# Mutating a minibinder against a molybdenum ABC transporter ATP-binding protein

The starting design was a 72-residue minibinder docked against a molybdenum ABC transporter ATP-binding protein from Alcaligenaceae. All structures and outcomes here were computed, not measured, and real binding may differ.

Target sequence: MDTNSPPLALAAIVHAGKGSADALLLEFVQELRAKNYRVCGLVQGPEIQKEGHSLRTVQDLDKGTLYPITQNLGSESTACCLDIGALLEASEVLRQALESPADLVIVNRFGIMEADGQGFNNEILALIDQGYAVLTVVAHTYLPAWREFTGGLAVELEPERQALWDWFENSRQAA

Starting binder: MSKFKLEFSSFKDYIRVLVETDDGKKAYIELSKDPRVTMLDIKDELQKKLPGYKFPIAVLRPIAVFQRKHLN

In silico complex, binder last:
């Protein structure tokens, strides 16, 4: 079998705790944009409070639109907290990235939905199929599922500025 | 960690991929020699033949590469 394919331009920042990788990623996006790279996709948005509950959001990097992925279900409900409609709207941001050039596409996280084979996994697949560079964030807890999804073909990055830059520059030279 | 064995054949109008799972189940898919075939199409075809399996990028990408190299 001939498996001599070019490396994937797919990486995840691996982190042990809440929030630390999100700020690093946003700073990286700002640096890339200052150098006139086109960066689009989804980042973690702010938590918002509604009717006594915390809603987790993802944010469109271009438009700033917030998608409240966690539904406000109240204390009397046993229903799923996930807002499928918001998830579908957020996934469209990634699908629209396929319609225009981008030097990097951010997928906010590889988390519980992606570990179960859902979430944004199909959008990641479509992006790498078309040759886009994709960067996401994975908590240590979901690292085994990330490795199963990628089959060991993707890069796992320390949550450090230089690691992100080294990967980005290397991925462009390999193309 | 899921592992798959792949065997490729090229025919006049399609390619065939024999897929063997790490628990010994075998199936094959056939893909047209059409440049519009994507890794998502390949994933969908595999899911029809091997329901309940997850197909990592390490499986999907070699199939897509082979299909691209054997277009008419």
């Amino acid at each position: 079998m001939d498996t001599n394919s070019p490396p994937l331009a797919l990486a995840a920042i691996v982190h042990a705790g809440k929030g630390s990788a999100d700020a690093l990623l946003l700073e990286f996006v700002q640096e890339l944009r200052a150098k006139n790279y086109r960066v689009c996709g989804l980042v973690q948005g702010p938590e918002i409070q509604k009717e006594g509950h915390s809603l987790r959001t993802v944010q469109d990097l271009d438009k700033g639109t917030l998608y409240p992925i966690t539904q406000n279900l109240g204390s009397e409900s046993t229903a799923c907290c996930l807002d499928i409609g918001a998830l579908l709207e957020a996934s469209e941001v990634l699908r629209q990235a396929l319609e225009s050039p981008a030097d990097l596409v951010i997928v906010n996280r590889f988390g519980i939905m992606e570990a179960d084979g859902q979430g944004f996994n199909n959008e990641i697949l479509a992006l790498i199929d078309q040759g886009y560079a994709v960067l996401t964030v994975v908590a240590h807890t979901y690292l085994p599922a990330w490795r199963e999804f990628t089959g060991g073909l993707a890069v796992e990055l320390e949550p450090e500025r230089q690691a992100l830059w080294d990967w980005f520059e290397n991925s462009r030279q390999a193309a | 960690m899921s592992k798959f064995k792949l065997e490729f054949s090229s025919f006049k109008d399609y390619i065939r991929v024999l897929v063997e799972t790490d628990d010994g189940k075998k199936a094959y898919i056939e893909l047209s020699k059409d440049p519009r075939v994507t890794m998502l199409d390949i994933k969908d075809e595999l899911q029809k033949k091997l329901p309940g399996y997850k197909f990592p990028i390490a499986v999907l990408r070699p199939i897509a590469v082979f299909q691209r190299k054997h277009l008419n």

The binder sat on the target mainly through two helices. From its first, Met39 lay against target Ile128 and Asp129, while Leu40 and Lys43 met target Asn122. From its second, Ile57 nestled among target Leu8, Leu125, Ile128, Phe149 and Thr150, flanked by binder Ala58, Leu60 and Arg61.

Each mutant was made from, and compared with, the best binder so far, called the parent sequence.

## 1. p.Leu6Tyr and p.Arg61Leu

Binder Leu6, in the first strand, had no stable target contact; Arg61 hydrogen-bonded to the backbone of target Pro6 and leaned on target Leu8. Predicted binding trailed that of the parent sequence. No reliable placement emerged, and neither mutation could be blamed individually.

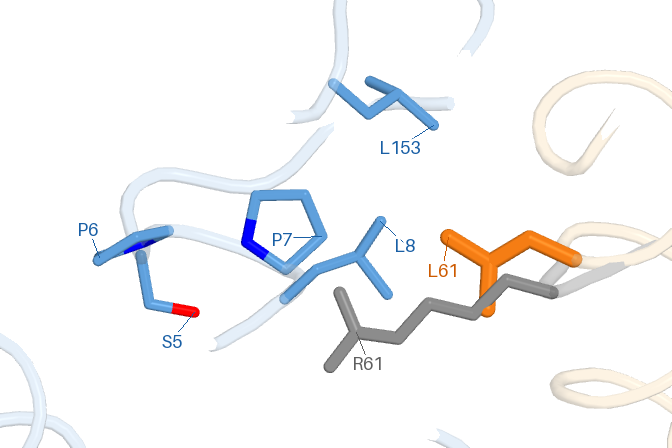
p.Arg61Leu near target Pro6 and Leu8, with the old side chain gray, the new one orange and target residues blue. Here and below, any dashes link polar atoms that lie close in one sampled model; only those that persist from model to model count as bonds in the text.

## 2. p.Pro56Arg

Binder Pro56, in the loop before the second helix, grazed target Glu148 through Gly151. The mutation was predicted to reduce affinity sharply. The complex became uncertain, perhaps because proline's rigid ring had shaped this loop.

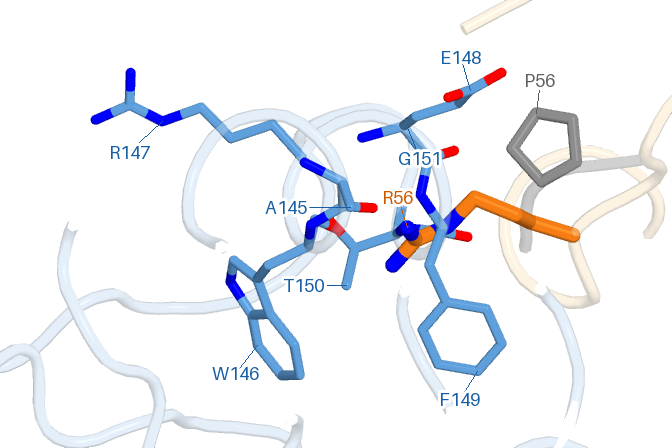
p.Pro56Arg, overlaid on the earlier pose, near target Glu148 through Gly151.

## 3. p.Phe8Arg, p.Met39Ser, p.Pro56Phe and p.Arg61Phe

Binder Phe8 lacked a stable target contact, whereas Met39 covered target Ile128 and Asp129, Pro56 brushed target Glu148 through Gly151, and Arg61 held target Pro6 and Leu8. For modelled binding, the set was highly detrimental. It gave no trustworthy docking, and the four effects were inseparable.

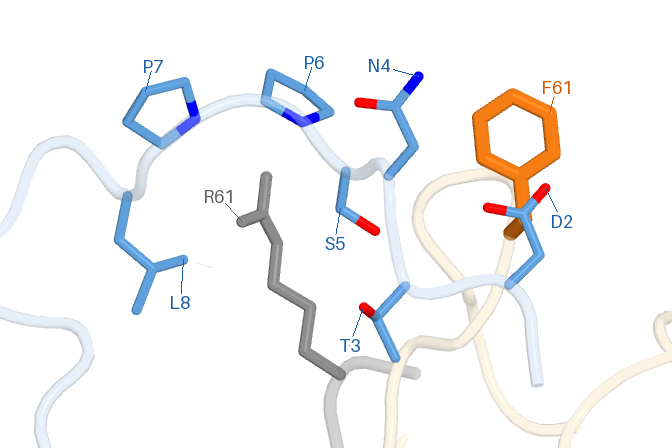
p.Arg61Phe, overlaid on the earlier pose, near target Ser5, Pro6 and Leu8.

## 4. p.Met39Lys and p.Ile57Val

Binder Met39 rested on target Ile128 and Asp129, and Ile57 filled the hydrophobic patch around target Leu125 and Phe149. Predicted binding went far down. The binder found no convincing position; adding charge beside this patch, shortening its central contact, or both may have been responsible.

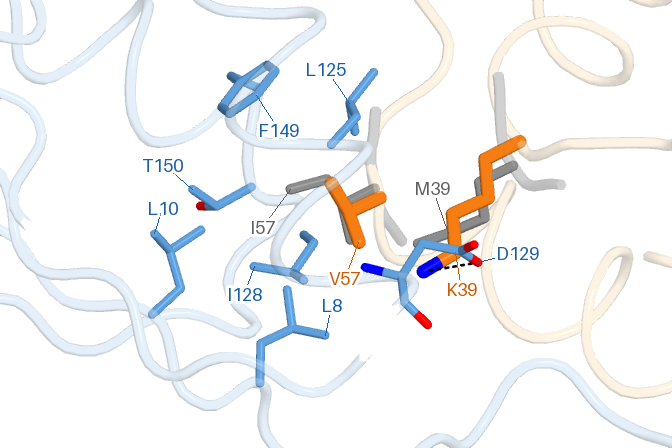
p.Ile57Val and p.Met39Lys with target Leu125, Ile128, Asp129 and Phe149.

## 5. p.Ala58Phe

Binder Ala58 sat against target Gly151 and Leu153. The mutant's expected binding fell far behind that of the parent sequence. Its placement was unreliable, plausibly because an aromatic ring could not fit where a methyl group had approached the target backbone.

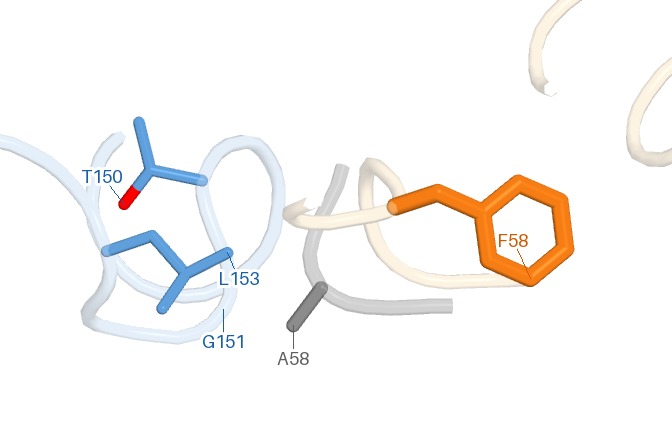
p.Ala58Phe, overlaid on the earlier pose, beside target Thr150, Gly151 and Leu153.

## 6. p.Arg61Ile

Binder Arg61 reached the backbone of target Pro6 and the side chain of target Leu8. The mutation was predicted to enhance affinity, and the mutant became the parent sequence. Isoleucine gave up the hydrogen bond and only skimmed target Leu153, so the contacts did not explain the gain.

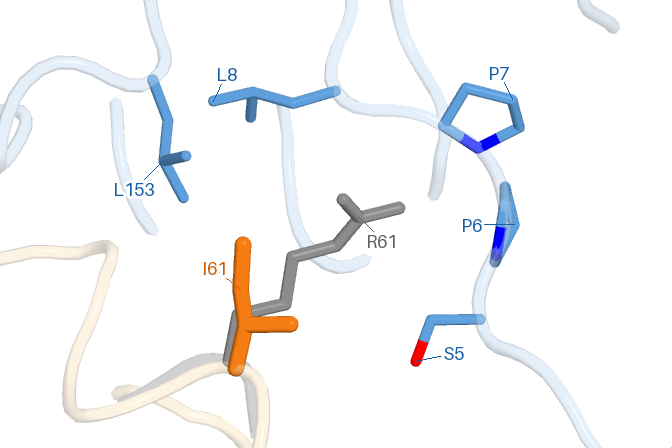
p.Arg61Ile near target Pro6, Leu8 and Leu153.

## 7. p.Thr38Ser, p.Lys43Leu, p.Ala58Thr and p.Lys69Pro

Binder Thr38 and Lys69 grazed target Asp129 and Asn4, respectively. Binder Lys43 hydrogen-bonded to target Asn122 and lay along Leu125, while binder Ala58 met target Gly151 and Leu153. The combination was strongly detrimental to predicted binding. No dependable complex formed; a lost hydrogen bond, crowding at position 58 or a proline within the second helix could each have contributed.

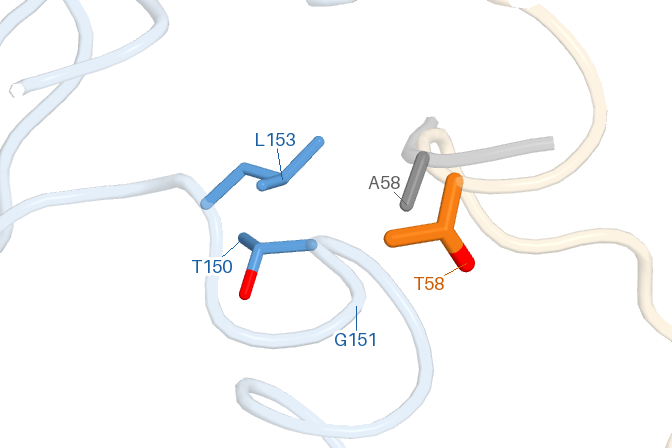
p.Ala58Thr beside target Thr150, Gly151 and Leu153.

## 8. p.Arg68Asp

Binder Arg68, in the second helix, formed a salt bridge with target Asp129. Computed binding dropped steeply. The new aspartate kept no stable target contact, probably because it was too short to reach and carried the same charge as its former partner.

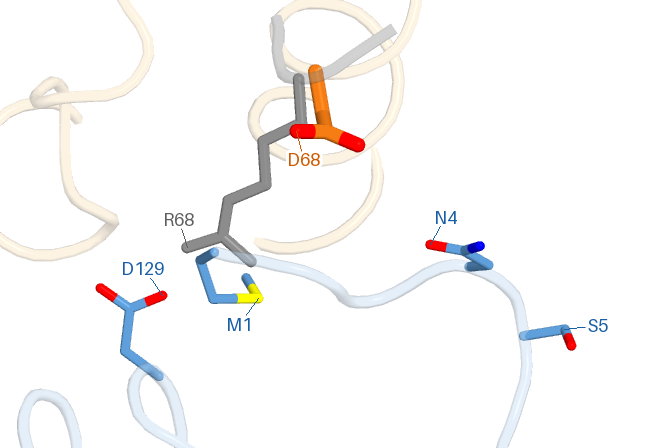
p.Arg68Asp with target Asn4, Ser5 and Asp129.

## 9. p.Asp34Ser and p.Lys48Arg

Neither binder Asp34, in a loop, nor Lys48, in the first helix, consistently touched the target. Predicted binding surpassed that of the parent sequence, and both mutations were carried forward. The replacements made no stable contacts either, leaving the improvement unexplained.

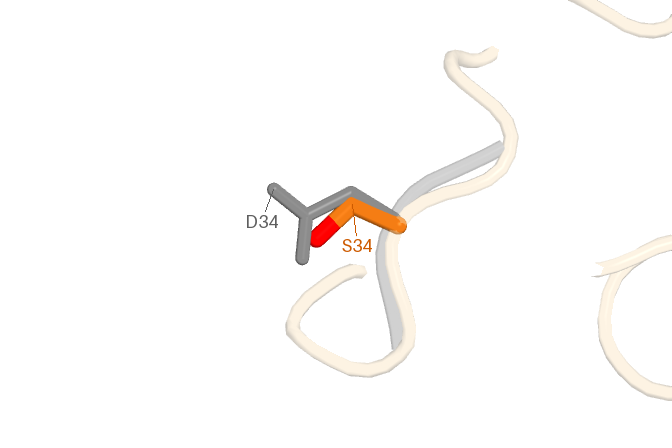
p.Asp34Ser, with no target residue close enough to draw.

## 10. p.Ile61Arg

Binder Ile61 made only glancing contact with target Leu8 and Leu153. Restoring arginine was predicted to enhance affinity, and it was kept.

Arg61 hydrogen-bonded to target Ser5 and the Pro6 backbone, and lay against target Leu8. Binder Pro56 and Ile57 gained packing on target Gly151 and Leu125, respectively, while binder Met1 and Ser2 lost hydrogen bonds to target Glu148. Since the opposite swap had helped earlier, the preference here may have depended on the surrounding sequence.

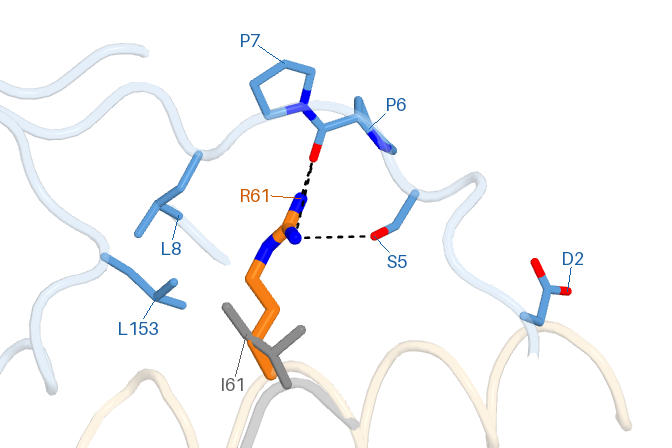
p.Ile61Arg with target Ser5, Pro6 and Leu8.

## 11. p.Leu40Asn, p.Ala58Gln, p.Leu60Lys and p.Ala64Leu

Binder Leu40 and Leu60 both pressed on target Leu125, with Leu40 also meeting target Asn122. Binder Ala58 touched target Gly151 and Leu153 and shared a backbone hydrogen bond with target Thr150; binder Ala64 had no lasting contact. For predicted binding, the set was severely detrimental. Docking became uncertain, possibly in part because polar side chains now faced a hydrophobic surface.

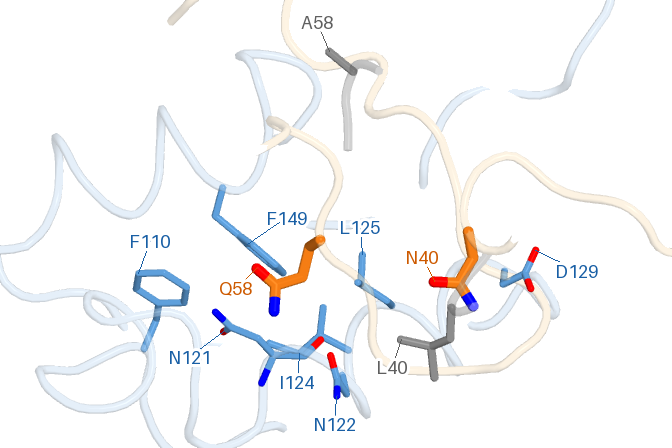
p.Ala58Gln and p.Leu40Asn, overlaid on the earlier pose, near target Asn122, Leu125 and Phe149.

## 12. p.Ile57Met

Binder Ile57 contacted target Leu125, Ile128, Phe149 and Thr150, with a backbone hydrogen bond to Phe149. Modelled binding went down substantially.

Methionine kept that bond and reached target Leu8 and Leu10, but left Ile128. Binder Pro56 also lost its packing on target Gly151, and binder Ala58 its bond to target Thr150. The longer, unbranched side chain may have unseated its neighbours: hydrophobicity alone did not appear to be enough.

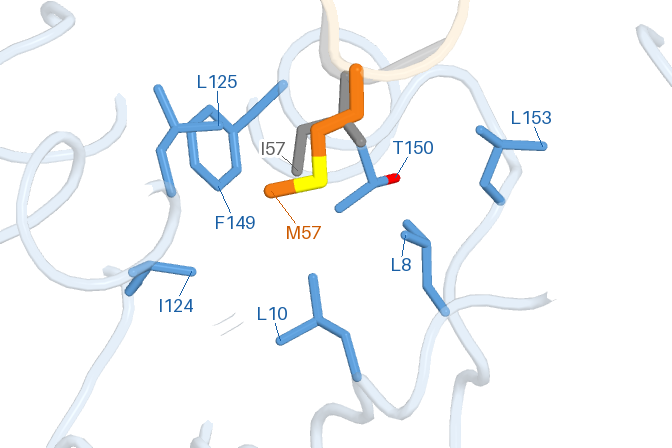
p.Ile57Met among target Leu8, Leu10, Leu125 and Phe149.

## 13. p.Lys43Gln

Binder Lys43 hydrogen-bonded to target Asn122. The mutant's predicted binding resembled that of the parent sequence, which stayed unchanged. Glutamine preserved the bond, suggesting that this neutral partner did not require a positive charge.

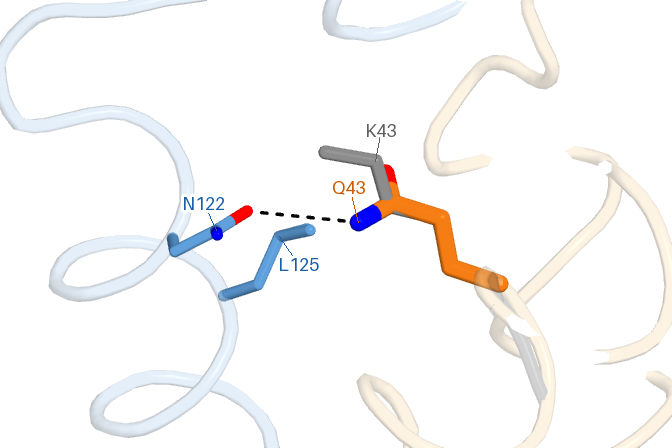
p.Lys43Gln beside target Asn122 and Leu125.

## 14. p.Ile15Val, p.Lys43Gln, p.Val65Ile and p.Lys69Gln

Binder Ile15, in the second strand, had no regular target contact. Binder Lys43 bonded to target Asn122, binder Val65 rested on target Ser5, and binder Lys69 brushed target Asn4. Together the mutations were predicted to enhance affinity, and all were carried forward.

Gln43 retained its bond, Ile65 only grazed target Ser5, and Val15 and Gln69 made no stable contacts. These contacts did not account for the gain, and p.Lys43Gln alone had been neutral.

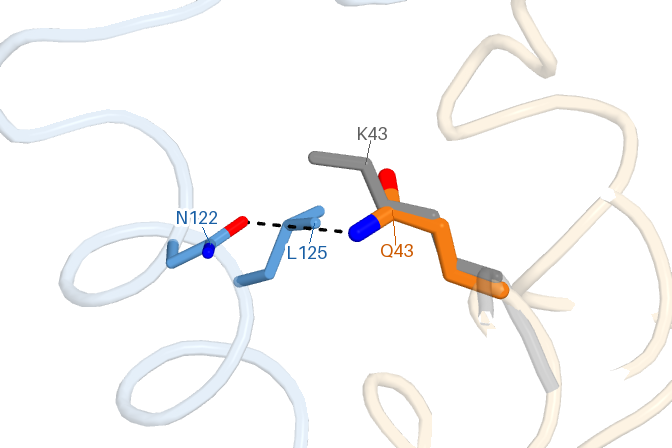
p.Lys43Gln with target Asn122 and Leu125.

## 15. p.Ala58Gly, p.Leu60Met, p.Phe66Leu and p.Arg68Gln

Along the binder's second helix, Ala58 met target Thr150, Gly151 and Leu153, Leu60 met target Leu125, and Phe66 met target Met1. Binder Arg68 held target Asp129 through a salt bridge and a hydrogen bond to its backbone. The set was very detrimental to expected binding. No credible placement remained; losing the positive charge was one possible cause among several.

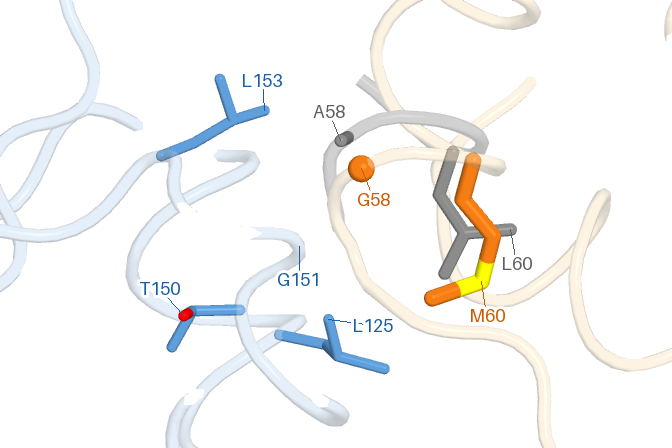
p.Ala58Gly and p.Leu60Met near target Leu125, Thr150, Gly151 and Leu153.

## 16. p.Leu60Phe

Binder Leu60 lay against target Leu125. Predicted binding fell heavily. The binder could not be placed reliably, suggesting that this spot suited leucine's shape better than a bulky, flat ring.

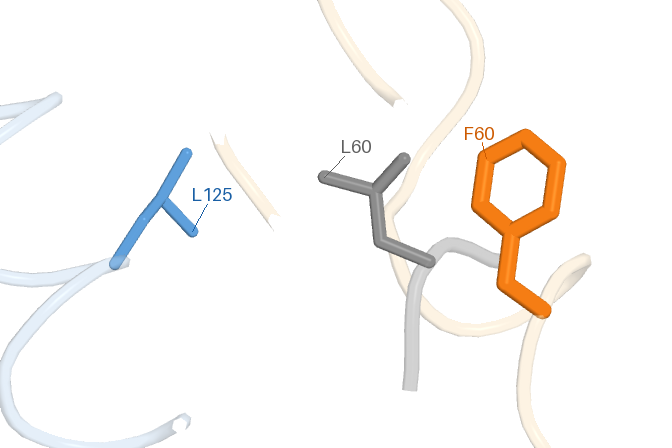
p.Leu60Phe, overlaid on the earlier pose, beside target Leu125.

## 17. p.Met39Tyr and p.Lys54Phe

Binder Met39 covered target Ile128 and Asp129, its backbone hydrogen-bonding to the latter. Binder Lys54, in a loop, skimmed target Ala115 and Asp116. Computed binding trailed that of the parent sequence.

Tyr39 kept methionine's contacts, and Phe54 settled on target Glu148 and Phe149. However, binder Ala58 and Arg68 lost their hydrogen bonds to the backbones of target Thr150 and Asp129, which may have outweighed the added packing.

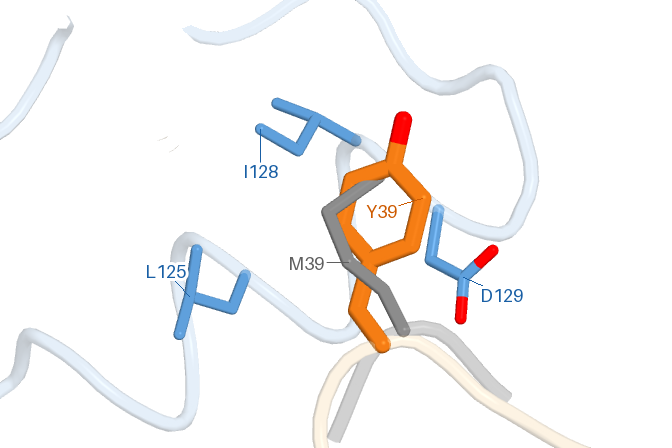
p.Met39Tyr with target Leu125, Ile128 and Asp129.

## 18. p.Pro56Ile

Binder Pro56 rested on target Gly151. The mutation was predicted to reduce affinity greatly. The complex again became uncertain, as in both earlier mutants lacking this proline, consistent with a need for its compact, constrained shape.

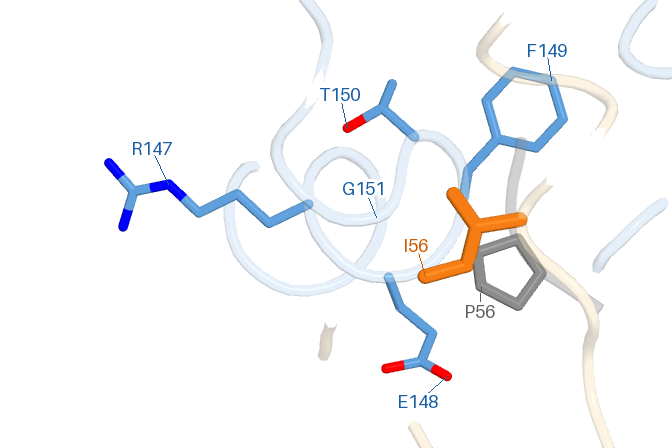
p.Pro56Ile, overlaid on the earlier pose, near target Phe149, Thr150 and Gly151.

## The resulting design

Mutant 14 was best overall, with a confidently modelled interface and predicted binding far above that of the start. It carried p.Ile15Val, p.Asp34Ser, p.Lys43Gln, p.Lys48Arg, p.Val65Ile and p.Lys69Gln, with position 61 back at arginine.

Final binder: MSKFKLEFSSFKDYVRVLVETDDGKKAYIELSKSPRVTMLDIQDELQRKLPGYKFPIAVLRPIAIFQRQHLN

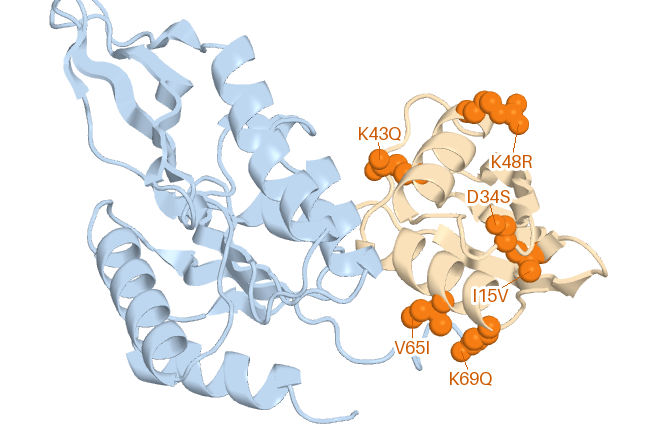
The final complex, with the target pale blue, the binder pale orange and side chains differing from the start as orange spheres.

## What this target wanted

The predictions favored a closely fitted hydrophobic centre. Binder Ile57 lay among target Leu125, Ile128, Phe149 and Thr150, supported by binder Leu40 and Leu60 on target Leu125 and binder Met39 on target Ile128. Compact binder Pro56 and Ala58 suited the surface at target Gly151, while the backbones of binder Ile57 and Ala58 bonded to target Phe149 and Thr150.

Around that centre, they favored a long, positive side chain at binder position 68 for target Asp129, and a hydrogen-bonding one, lysine or glutamine, at binder position 43 for target Asn122. At binder position 61, arginine reaching the target Pro6 backbone was preferred in the later sequence, though isoleucine had been preferred earlier.

They disfavored replacing binder Pro56, lengthening Ile57, placing aromatic rings at 58 or 60, and reversing the charge at 68. Polar replacements for binder Met39, Leu40 or Leu60 also looked unfavorable, although these were tested only alongside other mutations.